Target, a homeodomain phBC6A51-type domain-containing protein from Dysgonomonas: MKYTNKTATRIIEMIEQDLFGVSEICKIVNINPKTFYHWKKTRPEFNEAVDNAITLREETLVASARIGLKQLLEGYVQKIIEH

Starting antibody Fv: VH: QVQLEQSGAEVKKPGSSVKVSCKASGPDPNRFFTSWVRQAPGQGLEWMGRILLGVAYLNYAQKFQGRVTFTADKSTATSYMELRSLKSEDTAVYYCARRPPKGSAGPLDVWGLGTTVTVSS VL: DIVMTQSPLSLPVIPGEPASISCRSSQSVVNSNGITFLDWYLQKPGQSPQLLIYLASNRASGVPDRFSGSGSGTDFTLTISRVEAEDVGVYYCLQRLFPYLLTFGGGTKLEIK

Co-folded model of the target and the binder:
């Protein structure tokens, strides 16, 4: 229920790992999801840290998808050339 | 283009403290975590921890827990690393590093030039 | 902590020949989405580290295509297809599976025979 730097740090770490959704994270750290969104609304530093963690997660996923697509296309072109 | 400017070289006596600065410039200089990495002469890179600029969200590597303090000044986009109770084995180059805002897949691809800290009697 | 072990410690090479550097992690550095959090850095003499490869196999901007990364799970290789004199320096692998707990390998010094 109380905001602590320890709880907030653990929330940020779990978002960065991309293992859990917000409701699962809230269960793990024993807070109500309404409390999580209240903290985002009332604490600019927490909001920024959460947004930073989400951005990192999203950019990593996009980069990995782009890389996977490039490797598939290069492999396909090489197979066509060989045949 | 993000750039990291570090404070100048320091010579310190054992038992004292050192505070190294790292100023970020470019787009969104406060958005991402700054990592601190050190390198003793002739040795490898050693991650010390990270801080999100201007907030209390930070992680220290276990080896430095209790001796290092990261702080930040959001208004100047500057992070600080303070290492206390200096010993001769703390002689090293201290780097700050981070990912640039957006367009990066999260690696530490922007590094400061390093700050040489020499601890000698 | 995830321990990163590099081999060899020192790698003397003849310019124009290939080189391979190994990095092994004490546990998998692949997350639940199949993303491999393994980066490679080169530190040239007197310089800051510079990123070569990120997410195991992706060259950073401006890195020549003679550099390639491969491997998965716990075993990773940096390959230089034709070593040039400018490639001398120390190569480090880095895991960042947990962005709050990064670990470097011990380094591999590439030098000209």
């Amino acid at each position: 229920m109380k905001y602590t730097n320890k709880t907030a740090t653990r929330i940020i770490e779990m978002i960065e790992q991309d293992l859990f959704g917000v409701s699962e994270i809230c269960k793990i750290v024993n807070i109500n999801p309404k409390t999580f969104y209240h903290w985002k609304k009332t604490r600019p530093e927490f909001n920024e840290a959460v947004d930073n963690a989400i951005t990192l997660r999203e950019e990593t996923l996009v980069a990995s998808a782009r890389i996977g697509l490039k490797q598939l296309l290069e492999g396909y072109v090489q197979k066509i050339i060989e045949h | 283009q993000v750039q990291l400017e570090q404070s100048g070289a320091e010579v310190k006596k054992p038992g004292s403290s050192v505070k190294v600065s790292c100023k970020a410039s470019g787009p969104d200089p406060n958005r991402f975590f700054t990592s601190w990495v050190r390198q003793a002469p002739g040795q490898g890179l050693e991650w010390m921890g990270r801080i999100l600029l201007g907030v209390a969200y930070l992680n220290y590597a276990q080896k430095f827990q209790g001796r290092v303090t990261f702080t930040a000044d959001k208004s100047t986009a500057t992070s600080y690393m303070e290492l206390r109770s200096l010993k001769s084995e703390d002689t090293a180059v201290y780097y700050c590093a981070r990912r640039p805002p957006k367009g990066s897949a999260g690696p530490l691809d922007v590094w400061g030039l390093g700050t040489t800290v020499t601890v000698s009697s | 902590d995830i321990v990163m072990t590099q081999s060899p410690l020192s790698l003397p090479v003849i310019p124009g020949e290939p080189a391979s550097i190994s990095c092994r992690s004490s546990q998998s550095v692949v997350n639940s989405n199949g993303i491999t959090f393994l980066d490679w850095y080169l530190q040239k003499p007197g310089q800051s580290p510079q990123l070569l490869i990120y997410l195991a196999s992706n060259r950073a901007s401006g890195v020549p295509d003679r550099f390639s990364g491969s491997g998965s799970g716990t075993d990773f290789t940096l390959t230089i297809s034709r070593v040039e004199a400018e490639d001398v320096g120390v190569y480090y692998c880095l895991q960042r599976l947990f962005p709050y707990l990064l670990t470097f390998g011990g380094g591999t010094k590439l030098e000209i025979k």

The site is mostly helical. Heavy CDR-H2 lies against target A8, E45, F46 and A49, while the light chain covers Q17, D18 and the stretch from T60 to I67. Heavy R50, K74 and R99 form salt bridges with target E16, E48 and E59. Numbering is sequential along each chain, and residues not marked heavy or light are the target's. All structures and binding outcomes here come from computation, and none has been measured.

Heavy L58M + light N58S is about as likely to bind as the start, by the model. Heavy L58 only grazes T9 and methionine finds no lasting partner, while serine at light 58 keeps the contact with I67. The start remains the incumbent.

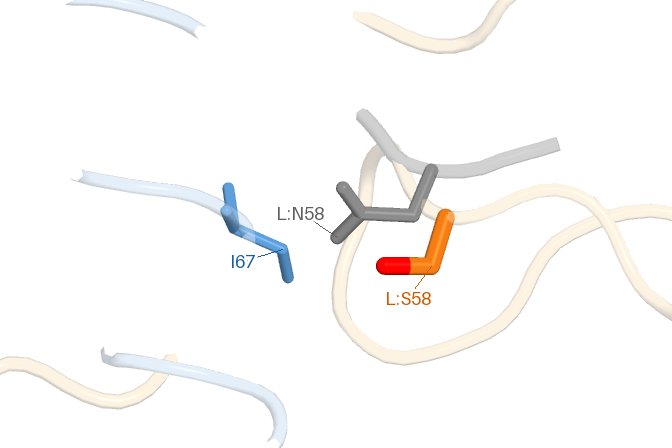
Light N58S beside target I67, with the old side chain gray, the new one orange and target residues blue. The close-ups each come from a single predicted structure, whose polar contacts are dashed; the description keeps to bonds found in a majority of the models.

Heavy V55G + Y57F is far more likely to bind, by the model. Glycine gives up valine's packing on E45. Phenylalanine loses tyrosine's hydrogen bond to Y3, keeps A8, E45, F46 and A49, and adds T9. A plain ring may suit this largely nonpolar patch, and glycine may let the loop settle, but their contributions cannot be separated. Both enter the incumbent.

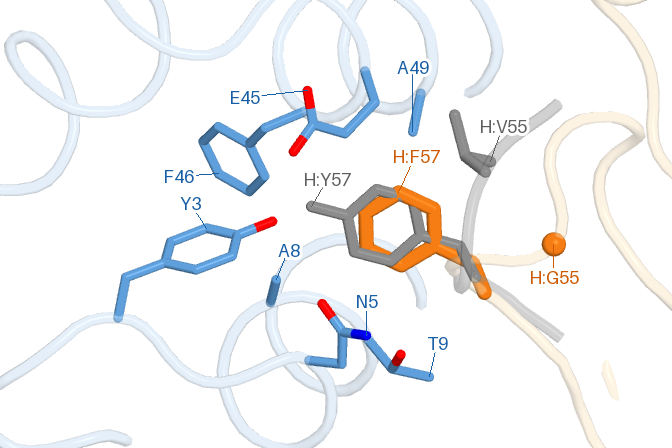
Heavy V55G + Y57F with target Y3, A8, T9, E45, F46 and A49.

With heavy A56D + light I35V, the predicted chance of binding hardly moves. Aspartate gains a hydrogen bond to N5, where alanine scarcely reached, while the shorter valine holds T60 and S64 but loses L61. Gain and loss may cancel, or both may be minor. Neither mutation is kept.

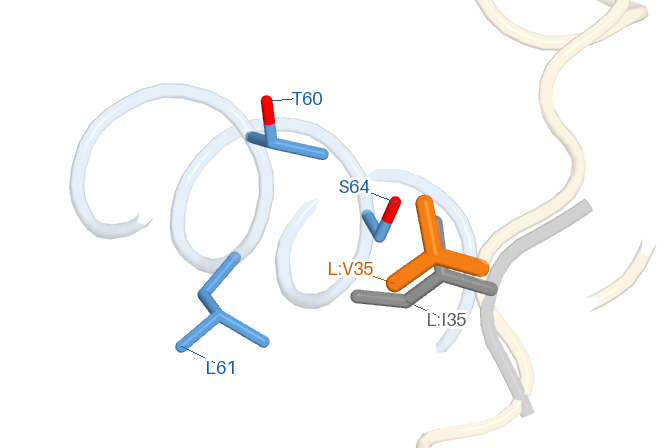
Light I35V with target T60, L61 and S64.

Heavy F32Y + A105F makes binding much less likely in the model. Tyrosine rests on N52 as phenylalanine did. Heavy A105 lightly brushes L56, E59, T60 and A63, and its replacement packs on A63. The ring may be too bulky so close to the helix, though the contacts show no clear cause. The incumbent stays.

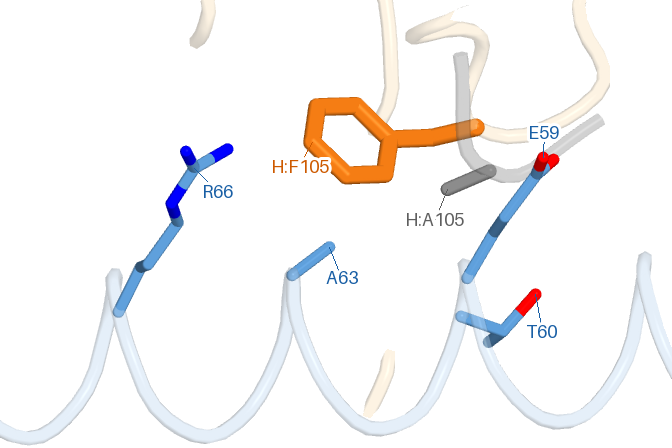
Heavy A105F with target E59, T60, A63 and R66.

Light F98R + P99A comes out level with the incumbent in the model and is not kept. Arginine lies against Q17 in place of the ring, while alanine largely loses proline's packing on E16 and L56. This part of CDR-L3 appears tolerant.

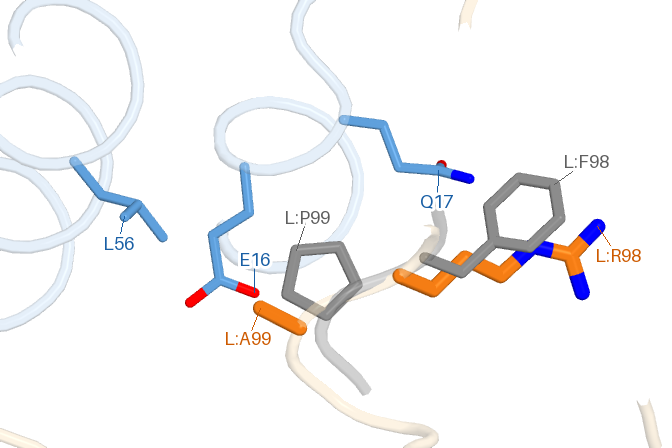
Light F98R + P99A with target E16, Q17 and L56.

The model finds heavy R31Y + S104G far less likely to bind. Tyrosine packs on E48 but loses arginine's hydrogen bond to T55 and the backbone bond to N52. Heavy 104 only skims E59 either way. The lost polar contacts are a plausible cause, although glycine could also loosen CDR-H3. Both mutations are dropped.

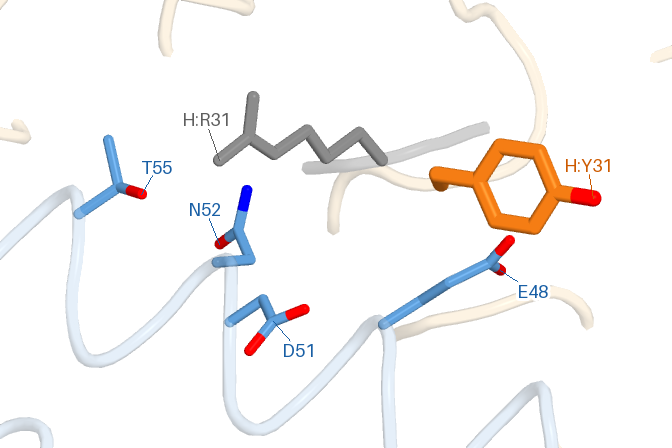
Heavy R31Y with target E48, D51, N52 and T55.

Heavy F57T is also much less likely to bind, by the model, and is discarded. Phenylalanine spans A8, T9, E45, F46 and A49, whereas the threonine variant cannot be placed reliably on the target. A small polar side chain probably leaves this patch unfilled.

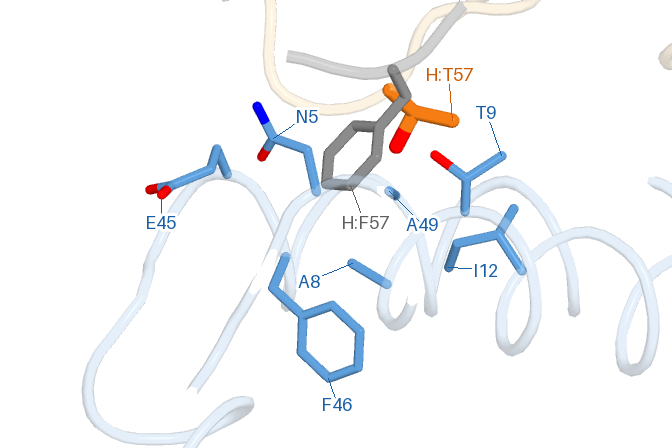
Heavy F57T with target A8, T9, I12, E45, F46 and A49.

For heavy F33Y + light I35F, the modelled likelihood of binding falls sharply. In the incumbent, heavy F33 sits on I12 and light I35 on T60, L61 and S64. The variant's position is too uncertain to read contacts from. A hydroxyl beside nonpolar I12 or a ring crowding the helix could be responsible. Neither goes forward.

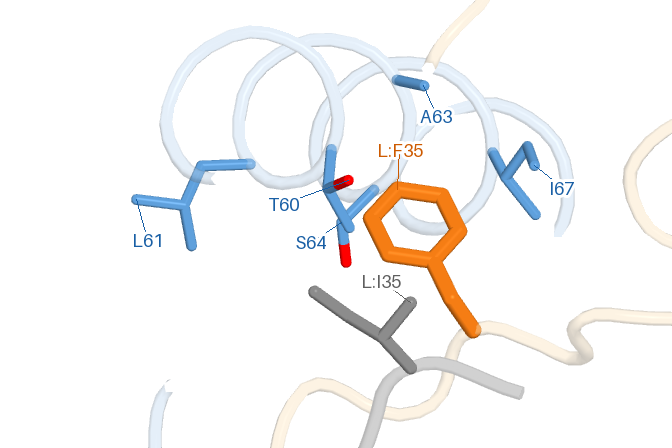
Light I35F with target T60, L61, S64 and I67.

Heavy R31F + F33L is far less likely to bind than the incumbent, according to the model, and is set aside. Phenylalanine at heavy 31 loses the bonds to N52 and T55, and leucine leaves I12, merely grazing E16. Heavy R99 picks up N52 and L56, apparently without making up the loss. Either mutation could be the cause.

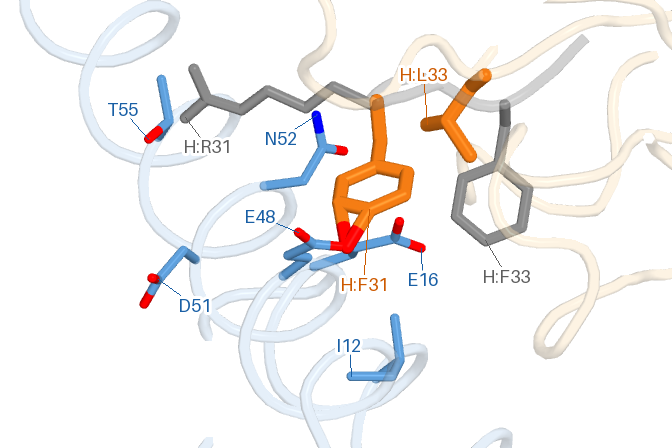
Heavy R31F + F33L with target I12, E16, E48, N52 and T55.

Heavy P107L is more likely to bind, by the model. Proline has no steady contact, while leucine reaches L56, a natural hydrophobic partner. Heavy R99 also packs on L56, and heavy F57 reaches I12. These gains seem to outweigh the losses, which include heavy R31's bond to T55 and heavy F32's packing on N52. This variant becomes the incumbent.

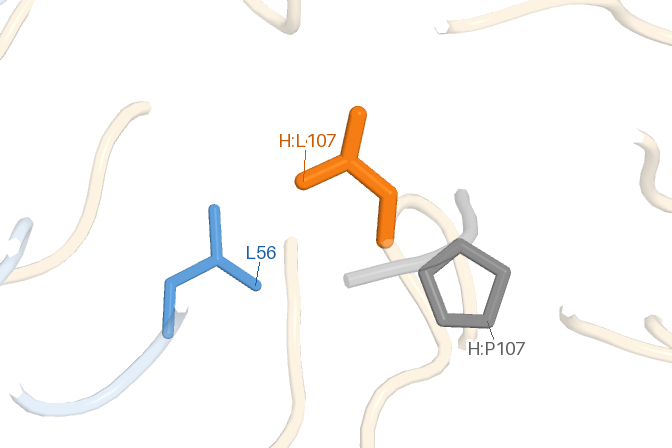
Heavy P107L with target L56.

Light F37Y leaves the design much less likely to bind in the model. Phenylalanine packs on T60, but tyrosine makes no stable contact. Light L55 also loses T60, light P99 loses L56 and heavy A105 loses E59, suggesting that the hydroxyl disturbs the fit along this helix. The incumbent is unchanged.

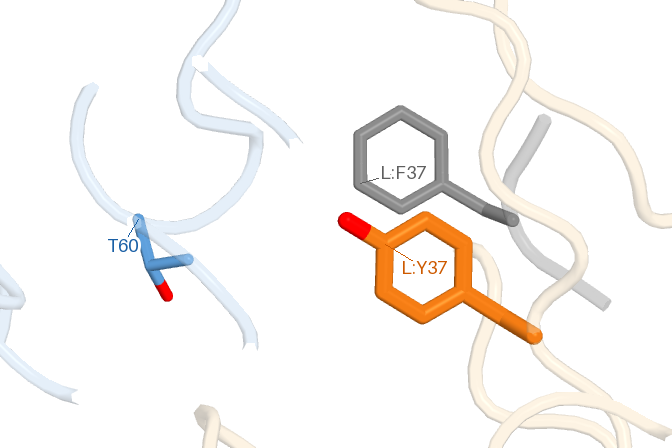
Light F37Y with target T60.

Heavy L52W + light F37Y raises the predicted likelihood of binding. Leucine packs on A49 alone, whereas the broad tryptophan ring covers E45, E48, A49 and N52. Light Y37 holds T60 this time, and CDR-H3 gains contacts with E59 and T60, though CDR-L3 gives up some with Q17 and L56. Since light F37Y alone does badly, tryptophan probably drives the gain, perhaps by shifting the fit enough to accommodate tyrosine. Both join the incumbent.

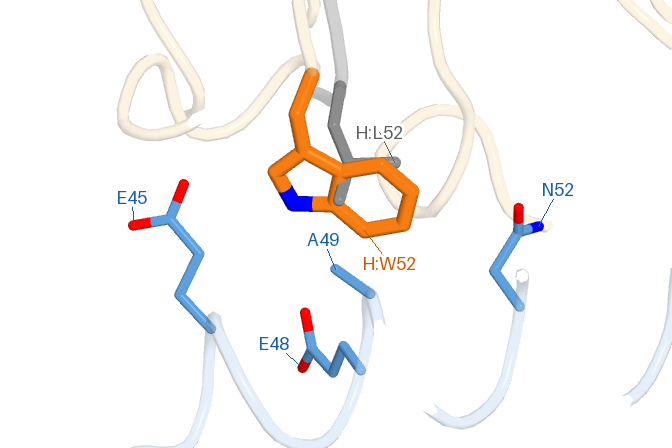
Heavy L52W with target E45, E48, A49 and N52.

Heavy R31K + light S57A is, by the model, no more or less likely to bind. Heavy R31 by now only brushes E48 and N52. Lysine keeps the charge, packs on E48 and restores the backbone bond to N52, while alanine settles against I67, which serine scarcely reaches. The extra contacts bring no evident benefit, and the incumbent stays.

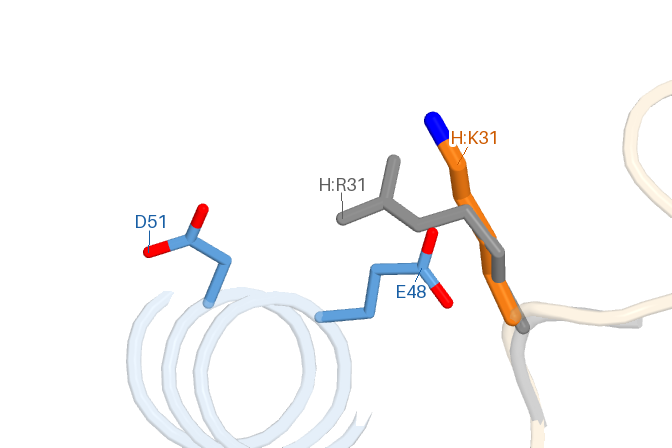
Heavy R31K with target E48 and D51.

Binding becomes far less likely in the model with light I35L + F98Y. Leucine keeps S64 but loses T60. Tyrosine packs more closely on Q17, yet neighboring light P99 loses E13 and Q17. Valine at light 35 held T60 in a tolerated variant, so branching near the backbone may matter, but the tyrosine could also be the cause. Neither is kept.

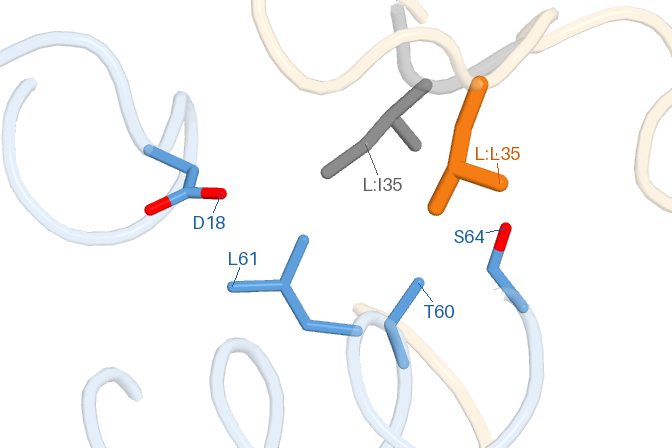
Light I35L with target D18, T60, L61 and S64.

Light S57Q leaves the modelled chance of binding about the same and is not adopted. Glutamine extends serine's glancing contact into packing on I67. As with alanine, more contact at this edge seems to add little.

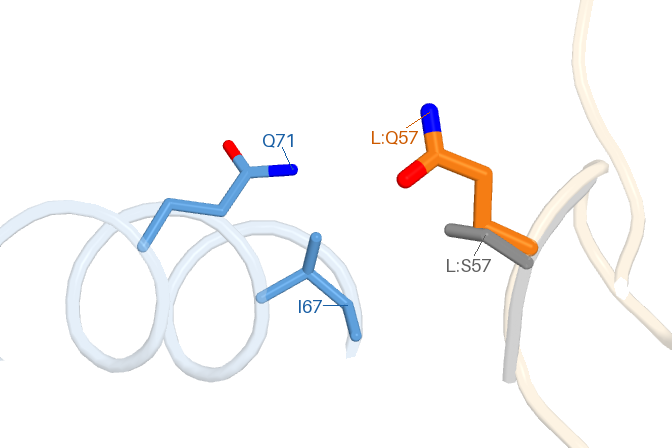
Light S57Q with target I67 and Q71.

Heavy W52Y is much less likely to bind, by the model. Tyrosine keeps A49 and hydrogen bonds to E48 and N52, but loses tryptophan's wider packing. Heavy G55 and A56 also lose their backbone bonds to E45. The larger ring probably both covers the helix and positions the loop, which the new hydrogen bonds cannot replace. Tryptophan stays.

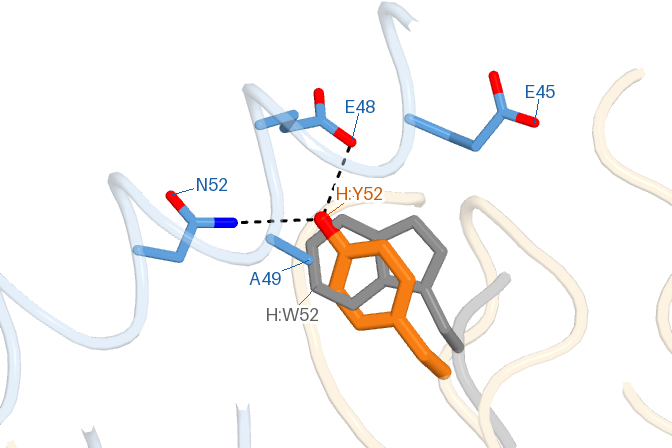
Heavy W52Y with target E45, E48, A49 and N52.

The best design carries heavy L52W + V55G + Y57F + P107L and light F37Y. By the model, it is far more likely to bind than the start, and its interface is predicted with confidence.

Final Fv: VH: QVQLEQSGAEVKKPGSSVKVSCKASGPDPNRFFTSWVRQAPGQGLEWMGRIWLGGAFLNYAQKFQGRVTFTADKSTATSYMELRSLKSEDTAVYYCARRPPKGSAGLLDVWGLGTTVTVSS VL: DIVMTQSPLSLPVIPGEPASISCRSSQSVVNSNGITYLDWYLQKPGQSPQLLIYLASNRASGVPDRFSGSGSGTDFTLTISRVEAEDVGVYYCLQRLFPYLLTFGGGTKLEIK

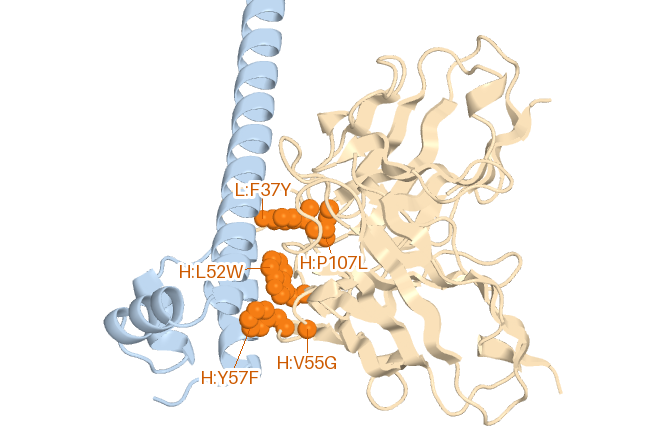
The final complex, with the target pale blue, the binder pale orange and side chains that differ from the start as orange spheres.

Against this target, the predictions favor large aromatics in CDR-H2: tryptophan at heavy 52 over E45, E48, A49 and N52, and phenylalanine at heavy 57 on the patch around A8, I12 and F46. Between them, heavy G55 and A56 offer backbone hydrogen bonds to E45. Leucine is preferred to proline at heavy 107, near L56, although that contact is not steady in the final model. Heavy R50, K74 and R99 supply positive partners for E16, E48 and E59, but their importance is untested.

Paired mutations suggest, less firmly, keeping phenylalanine at heavy 33 against I12, a positive residue at heavy 31, a small one at heavy 105, and isoleucine or valine at light 35 against T60 and S64. Light 57 and 58, beside I67, appear permissive. The predictions argue against shrinking heavy 52 or 57 to tyrosine or threonine respectively, and against tyrosine at light 37 without heavy W52.